# An antibody Fv against ribosomal protein uL22

The target was large ribosomal subunit protein uL22 from Thermosynechococcus vestitus.

Target sequence: MVSTSSPTARACAKYVRMSPHKVRRVLDQLRGRTYRDALIMLRFMPYRACEPITKVLRSAAANATHNLGLDPATLVISQAYADQGPCLKRFRPRAQGRAYQIRKPTCHITIAVAPQNTADES

Starting Fv, with each chain numbered sequentially: VH: EVQLVQSGAEVKKPGSSVKVSCKASGGIFALIGISWVRQAPGQGLEWMGGIDPLFETINYAQKFQGRVTITADESTSTAYMELSSLRSEDTAVYYCARETDDYSYGIESWGQGTLVTVSS VL: NFMLTQPHSVSESPGKTVTISCTRSSGSIARHYVYWYQQRPGSAPTTVIYRNTNRASGVPDRFSGSIDSSSNSASLTISGLKTEDEADYYCQSGDFRLRLAVFGGGTKLTVL

In silico complex, binder last:
Amino acid sequence: MVSTSSPTARACAKYVRMSPHKVRRVLDQLRGRTYRDALIMLRFMPYRACEPITKVLRSAAANATHNLGLDPATLVISQAYADQGPCLKRFRPRAQGRAYQIRKPTCHITIAVAPQNTADES
Amino acid sequence: EVQLVQSGAEVKKPGSSVKVSCKASGGIFALIGISWVRQAPGQGLEWMGGIDPLFETINYAQKFQGRVTITADESTSTAYMELSSLRSEDTAVYYCARETDDYSYGIESWGQGTLVTVSS
Amino acid sequence: NFMLTQPHSVSESPGKTVTISCTRSSGSIARHYVYWYQQRPGSAPTTVIYRNTNRASGVPDRFSGSIDSSSNSASLTISGLKTEDEADYYCQSGDFRLRLAVFGGGTKLTVL
Repeated sequence: MVSTSSPTARACAKYVRMSPHKVRRVLDQLRGRTYRDALIMLRFMPYRACEPITKVLRSAAANATHNLGLDPATLVISQAYADQGPCLKRFRPRAQGRAYQIRKPTCHITIAVAPQNTADES
Repeated sequence: EVQLVQSGAEVKKPGSSVKVSCKASGGIFALIGISWVRQAPGQGLEWMGGIDPLFETINYAQKFQGRVTITADESTSTAYMELSSLRSEDTAVYYCARETDDYSYGIESWGQGTLVTVSS
Repeated sequence: NFMLTQPHSVSESPGKTVTISCTRSSGSIARHYVYWYQQRPGSAPTTVIYRNTNRASGVPDRFSGSIDSSSNSASLTISGLKTEDEADYYCQSGDFRLRLAVFGGGTKLTVL
């Protein structure tokens, strides 16, 4: 059966002020989880990255329910990744009167959801 | 086990409002969806609306849209239902109910009910 | 929106089997979970069947739920009927696209 591909919905947040590395370590734990389990995990994980990731995840699920009519209870995370964005360069003062440059990394977060396949959908 | 304890019975005049509280204990409030269901004397169960803190959603039955306001306070683990512009036909027992965690609007457990009597 | 229709009352003798139907007026009943609640007089309802067929904790195995897609209905079946089963029974289902839940009108079960 060639026709069993599932519809997907996605969302992307661009220019998130966080390194892709910090975001990816959270995203790697989400891949393959149900929407509900992912929301619970993100709410109780102690990482700053959880807030922007949760926002993207909710947007992807909203696209699935609103645009595709999919039941949120059936959604699983099919893709979760971060692309590197531009670095923001800032100067930070020091107590001895010297300034130093710091890099403020950014990333682009993409999450896709799809319905969990059930046996013999068609 | 999650326990739902509601505020006490109230007697209200027509045209006024009532606000019923529902305190949840024995669970993590952020994971508890709450439905509100009423039952007029001798009548069946009627869904009024619900709130789900995890999904950040509030839904109202069309019949009550504009008269009902459902809120939650995570700091006190308490959900509220306020019904305005009360009429005599709003006399009923009002239940809060813990929703299942699958978005199906199913109910796992029920509060004890709050009798609201609307009379002059 | 949709409605769930139940018989107003059913009765049967102890030890026998009763079936309470719950018919959905529009949309497929099979696409949404059905729940069954028991309510004794003066008490809050309690959940007896969740997700179509699963018994809630503490519910005897003589209670069962089923779905019939061809008649667009759900059924609650109580076998080995006991006098303590006398109560009102409500079916309930939701529709996530319509963002609502609907209860059936309720069925009074009398055990004679």

All structures and binding effects described here were computed, and none was measured.

## The light chain's CDR-L2 and CDR-L3

The first design combined light T53S in CDR-L2 with light R99Q in CDR-L3 and was predicted to weaken binding. Light T53 had made no stable contact with the target, and light R99 had only grazed target H66. The mutated Fv could not be placed with confidence, which such sparse contacts did not explain. The starting design was kept.

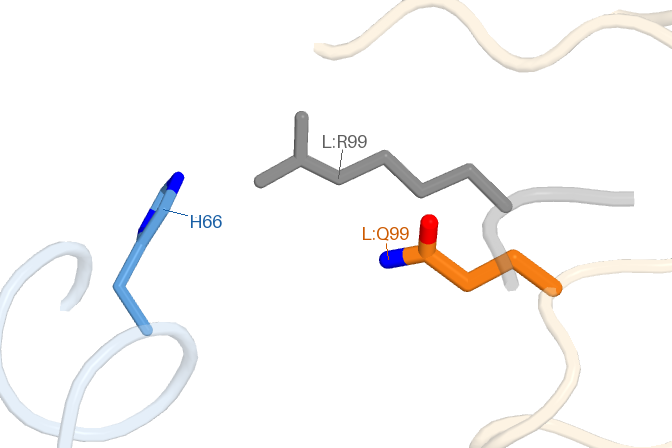
Light R99Q beside target H66, with the old side chain in gray, the new one in orange and the target in blue. In every panel, a dashed line is a polar contact in that particular model; the text goes by what most predictions agree on, which may be fewer bonds.

## The heavy chain around target R36, I40 and R58

Heavy E56Y in CDR-H2 and heavy D101Q in CDR-H3 were together predicted to weaken binding greatly. Both acidic residues had faced arginines on target helices: heavy E56 lay against R58, while heavy D101 met R36 through packing, a backbone hydrogen bond and a salt bridge. No reliable pose emerged afterward. Removing both negative charges may have been costly, as may the longer side chains.

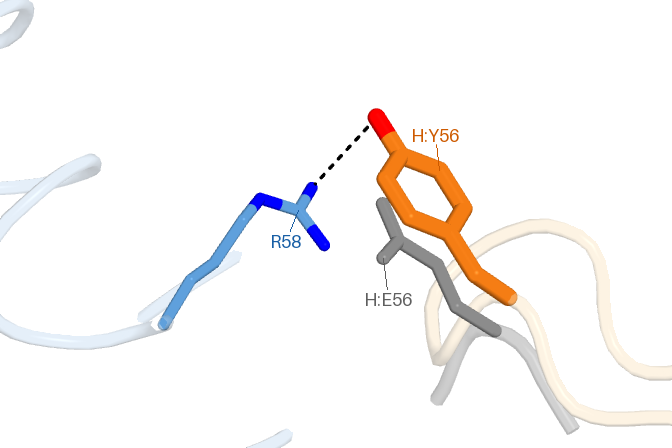
Heavy E56Y near target R58, with the old binder overlaid on the new pose.

A large predicted weakening also followed heavy L31W in CDR-H1 with heavy L54Q in CDR-H2. Both leucines had rested on target I40, and heavy L54 also touched target L39 and made a backbone hydrogen bond to target R58. The new pose was uncertain. A bulky tryptophan and a polar glutamine plausibly suited this hydrophobic patch less well than the leucines.

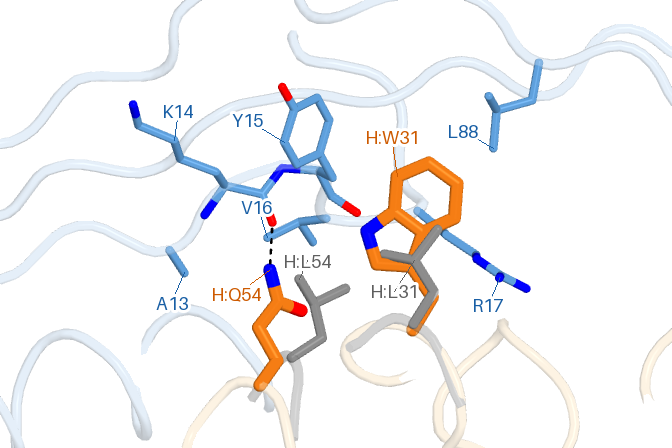
Heavy L54Q and L31W with target A13, K14, Y15, V16, R17 and L88, the old binder overlaid on the new pose.

Pairing heavy D101N with light R99Q was predicted to strengthen binding. Asparagine, a neutral near-match for aspartate in shape, kept the backbone hydrogen bond to target R36 but gave up the packing and salt bridge. Light Q99 had no lasting contact. Elsewhere, heavy Y103 gained contact with target Y35 and light R31 hydrogen-bonded to the backbone of target G69, while heavy A30 eased away from target R43. The gain may have come from this resettling, and neither mutation could be credited alone. This became the best design so far.

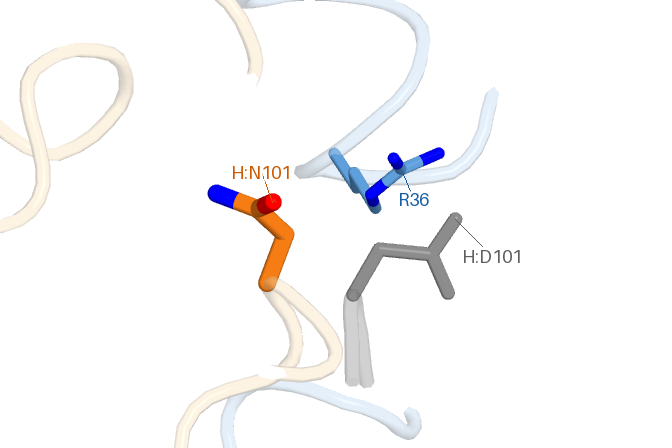
Heavy D101N beside target R36.

## CDR-H1 and the loops near target D71

Heavy A30V in CDR-H1 and light Y33H in CDR-L1 were predicted to strengthen binding slightly. Heavy A30 had brushed target R43 and F44, whereas valine brushed only R43. The histidine lost the tyrosine's faint contact with target D71, and heavy L31 stopped packing against target F44. These small losses offered no explanation for the gain. Both mutations were carried forward.

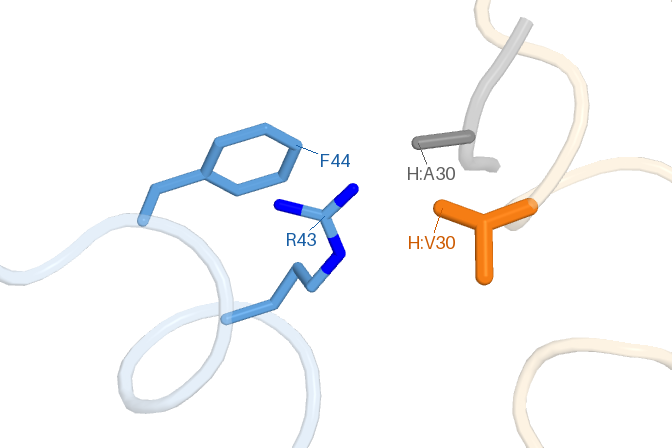
Heavy A30V with target R43 and F44.

The next design, heavy V30A with heavy Y103S in CDR-H3, was predicted to strengthen binding a little further. The restored alanine skimmed target R43 just as valine had. Heavy Y103 had lain against target P72, while the much smaller serine only grazed target D71 and A73. Less bulk may have let the loop settle more easily, though the contacts did not show this. The design became the best so far, suggesting that the valine had been dispensable.

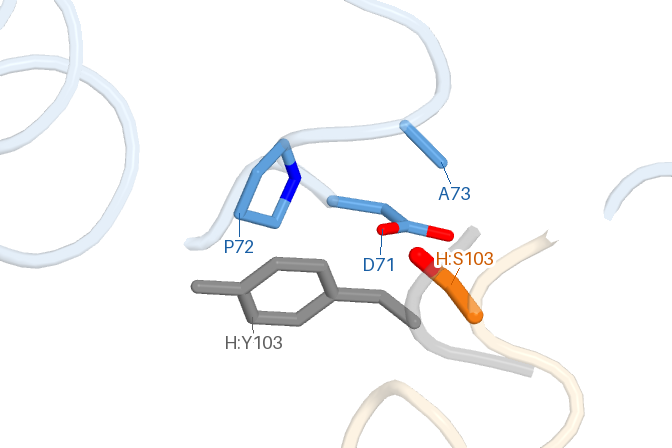
Heavy Y103S with target D71, P72 and A73.

## The target helices facing CDR-H1 and CDR-H2

Binding was predicted to weaken with heavy E56Y and light R97S in CDR-L3. Tyrosine lay against target T54 and R58 and made a backbone hydrogen bond to R58, but could not replace the glutamate's salt bridge to it. Light S97 formed backbone hydrogen bonds with target T65 and H66, where arginine had held no stable contact. The pose shifted, bringing light H33 to target D71 and light R51 to target E121, while heavy L31 left target I40 and heavy L54 lost its hydrogen bond to R58. The new contacts apparently did not repay the heavy chain's losses.

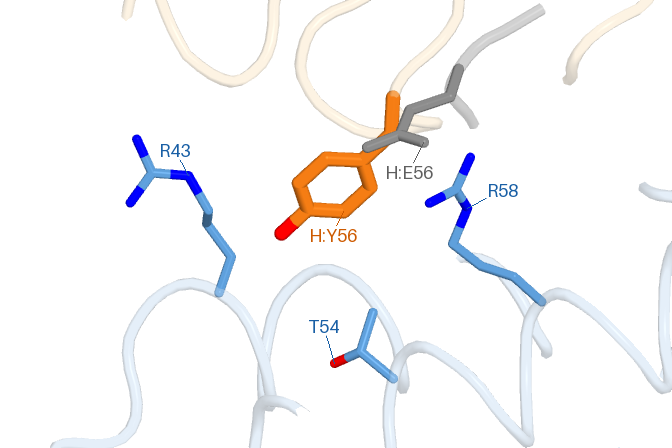
Heavy E56Y with target R43, T54 and R58.

Heavy L54W and F55L, neighbors in CDR-H2, were predicted to weaken binding sharply. The original pair had together covered target Y35, R36, L39 and I40, each also making a backbone hydrogen bond to target R58. With the aliphatic and aromatic side chains in reverse order, no dependable pose was found. Both replacements were hydrophobic, so shape probably mattered here as well.

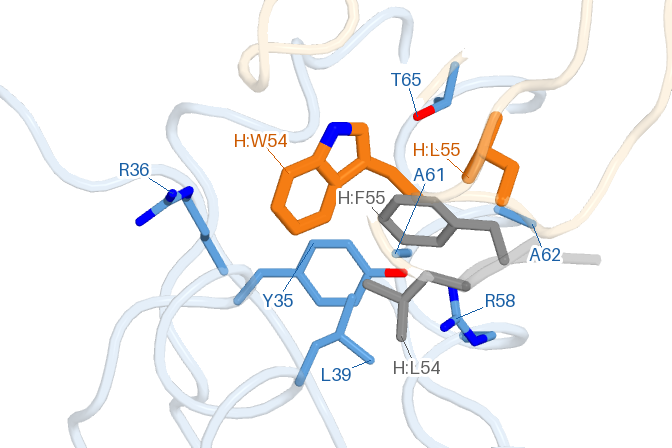
Heavy L54W and F55L with target Y35, R36, L39, R58, A61, A62 and T65, the old binder overlaid on the new pose.

Heavy L31I, combined with light R31Q in CDR-L1, was predicted to weaken binding. Isoleucine reached target F44 as well as I40, and the glutamine grazed target D71 where arginine had lacked a steady partner. Heavy T100 and D102 gained contacts too. However, heavy L54 lost its packing with target R36, heavy F55 and E56 lost contacts with target R58, and heavy R98 came close to the like-charged target R36. A loosened CDR-H2 and charge repulsion may have outweighed the additions.

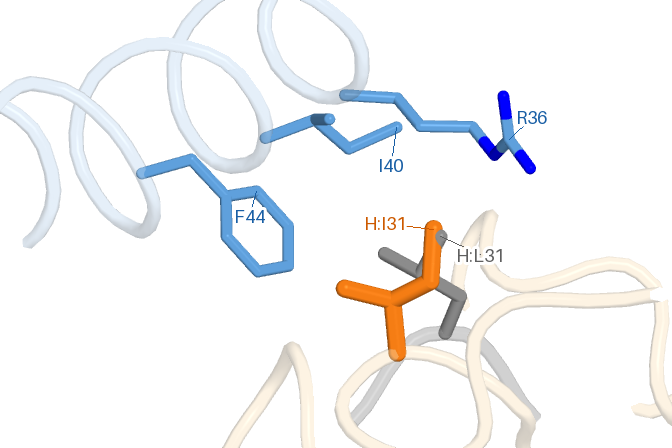
Heavy L31I with target R36, I40 and F44.

For heavy L54Q with heavy N101Q, the prediction was much weaker binding. Heavy L54 had nestled against target R36, L39 and I40, and heavy N101 against R36. The mutant could not be positioned reliably. Each glutamine had already appeared in a design that fared similarly, which suggested that heavy position 54 disfavored polarity and heavy position 101 disfavored extra length, though neither was tested alone.

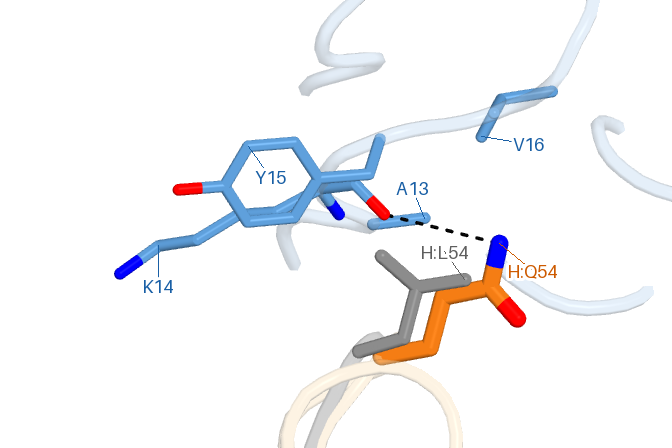
Heavy L54Q with target A13, K14, Y15 and V16, the old binder overlaid on the new pose.

## CDR-L3, CDR-L1 and the target loop at G69

Light F96L and R97S left predicted binding about the same. Light F96 had leaned on target D71, and leucine touched both D71 and P72. Neither residue at light position 97 made a lasting contact, while light S28 and R31 picked up polar contacts with target E121. This part of CDR-L3 seemed able to do without an aromatic ring, but the mutations were not carried forward.

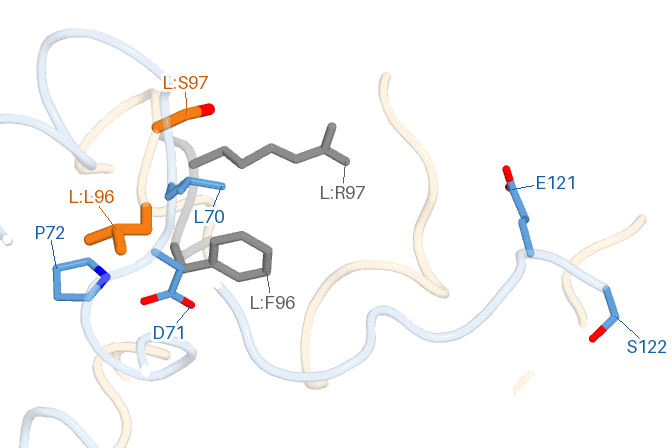
Light F96L and R97S with target L70, D71, P72, E121 and S122.

Heavy N101D together with light F96Y was predicted to weaken binding. Aspartate stayed against target R36 and added a backbone hydrogen bond, but no salt bridge. Tyrosine extended the contact from target D71 to T65 and P72. Light N52 also hydrogen-bonded to the target backbone at E121 and S122, as did light R97 at G69. These richer contacts did not account for the decline, a reminder that an added contact need not be an energetic gain.

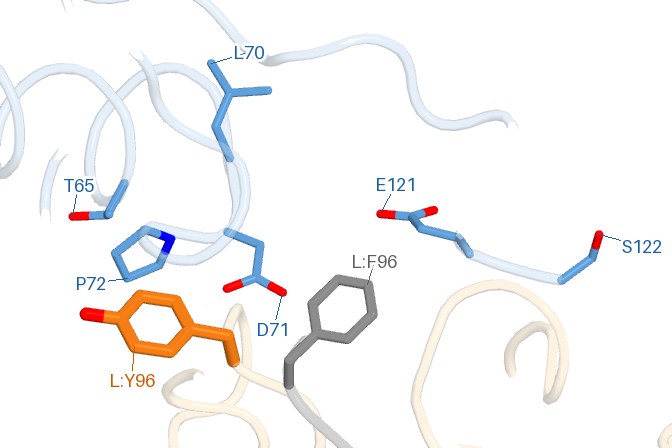
Light F96Y with target T65, L70, D71, P72, E121 and S122.

Heavy G33A in CDR-H1 and light H32Y in CDR-L1 were predicted to strengthen binding. Neither position held a stable target contact before or after, so direct contacts gave no explanation. Alanine restricts the backbone more than glycine does, and tyrosine offers a larger ring for neighbors to rest against, so either might have steadied a binding loop. Both mutations entered the best design so far.

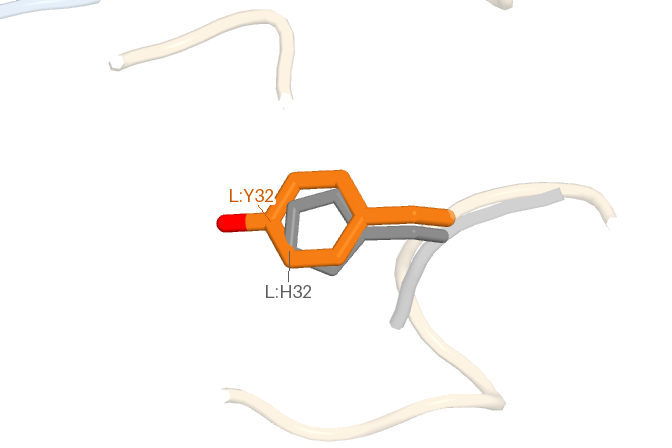
Light H32Y, with the old binder overlaid on the new pose and no target residue near enough to draw.

## CDR-H3 and CDR-H2 around target P72 and R36

A design with heavy S104L in CDR-H3 and light G94A in CDR-L3 was predicted to weaken binding. Neither original residue had engaged the target steadily, nor did the alanine, but leucine met target P72 and made a backbone hydrogen bond to target D71. Heavy F55 also reached P72 as light F96 lost it. Light R31 moved its hydrogen bond from target G69 to L68, and light H33 gained one to target D120. The leucine may have competed for an already occupied surface.

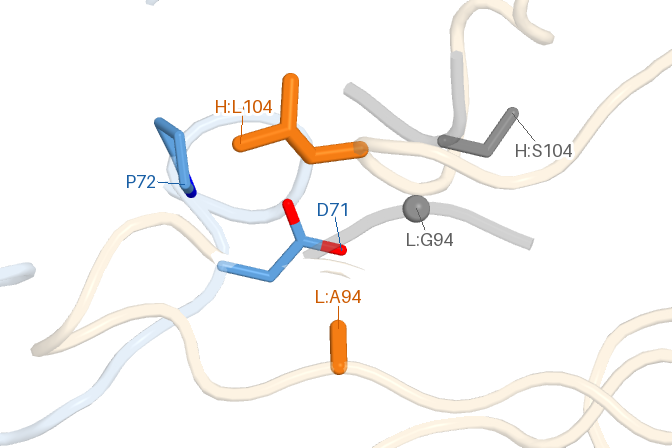
Heavy S104L and light G94A with target D71 and P72.

When heavy S104L was paired instead with heavy G106A, also in CDR-H3, binding was again predicted to weaken. Leucine once more reached target P72, while heavy position 106 remained without a stable contact. Heavy A30 gained contact with target R43, and light R31 and H33 with target E121 and S122. Nothing in these gains explained the result. The shared leucine was the simplest suspect, although both designs also replaced a glycine.

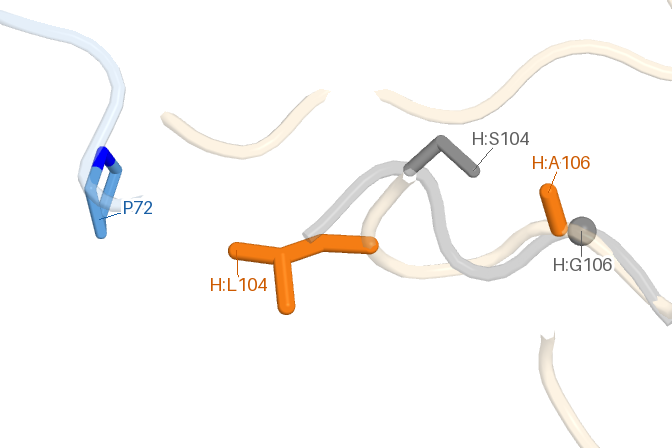
Heavy S104L and G106A with target P72.

Heavy L54D and N101D were predicted to weaken binding severely. Heavy L54 had covered target R36, L39 and I40, and heavy N101 had both touched and hydrogen-bonded to R36. No trustworthy pose remained. Despite the nearby arginines, aspartate at heavy position 54 would have had to shed water to sit on a hydrophobic patch, a likely penalty on top of losing the leucine's fit.

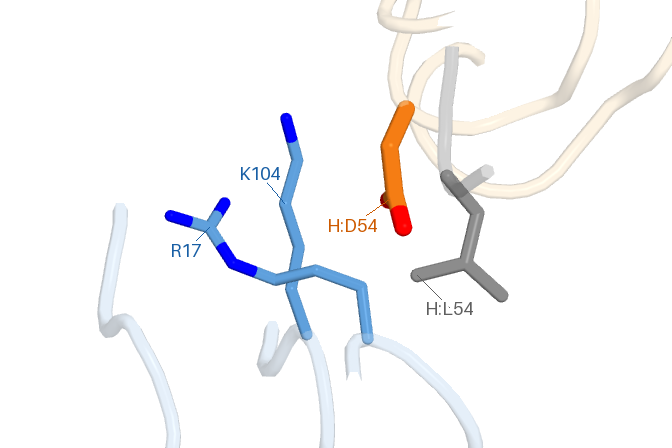
Heavy L54D with target R17 and K104, the old binder overlaid on the new pose.

Restoring two starting residues through heavy N101D and S103Y was predicted to weaken binding. Aspartate traded the hydrogen bond to target R36 for a salt bridge. Serine had touched only target P72, whereas tyrosine spread across target Y35, R36, P72 and A73 and hydrogen-bonded to the R36 backbone. Light T53 and F96 gained contacts, but light R31 lost its hydrogen bond to target G69. That loss, or the cost of burying a charge, may have contributed, though the contacts left the cause unclear.

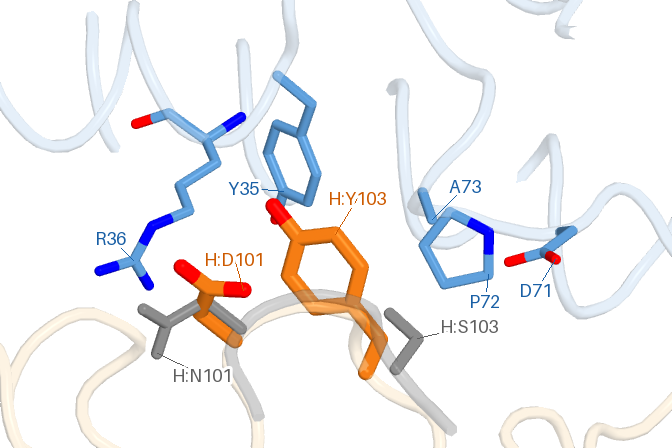
Heavy S103Y and N101D with target Y35, R36, D71, P72 and A73.

## The whole interface

The best design overall carried heavy G33A, D101N and Y103S with light H32Y, Y33H and R99Q. It was predicted to bind far more strongly than the starting Fv, and its interface was modelled with moderate confidence.

Final sequence: VH: EVQLVQSGAEVKKPGSSVKVSCKASGGIFALIAISWVRQAPGQGLEWMGGIDPLFETINYAQKFQGRVTITADESTSTAYMELSSLRSEDTAVYYCARETNDSSYGIESWGQGTLVTVSS VL: NFMLTQPHSVSESPGKTVTISCTRSSGSIARYHVYWYQQRPGSAPTTVIYRNTNRASGVPDRFSGSIDSSSNSASLTISGLKTEDEADYYCQSGDFRLQLAVFGGGTKLTVL

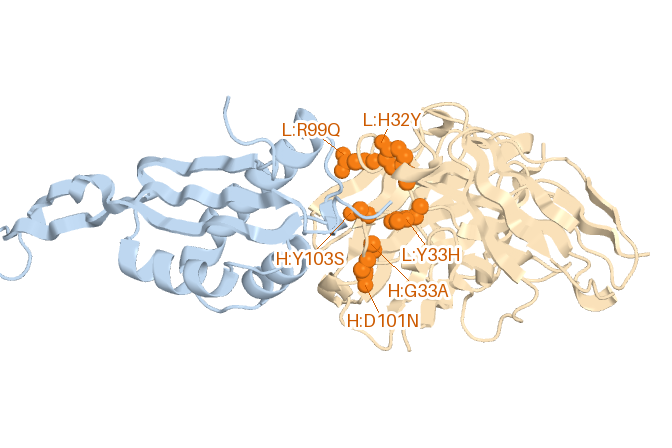
The final complex, with the target in pale blue, the binder in pale orange and side chains that differ from the start as orange spheres.

Against this target, the predictions favored a closely fitted hydrophobic center: heavy L54 and F55 over target Y35, R36, L39 and I40, with heavy L31 on target I40 and F44. Acidic residues flanked it, heavy E56 pairing with target R58 and heavy framework E74, which was never varied, with target R43.

In CDR-H3, the favored designs had compact, neutral, polar residues, with heavy N101 at target R36 and heavy S103 at target P72. Light F96 covered target L70 to P72, where leucine also seemed acceptable, and light R31 and R97 met target G69.

Because mutations came in pairs, the warnings applied to combinations more surely than to single residues. The predictions ran most strongly against designs that made heavy L54 polar, charged or bulkier, or put glutamine at heavy 101. They also disfavored those with tyrosine at heavy 56, leucine at heavy 104 or a return to aspartate at heavy 101. Overall, they favored preserving the fit of CDR-H2 on the target helices over collecting extra contacts at the edges.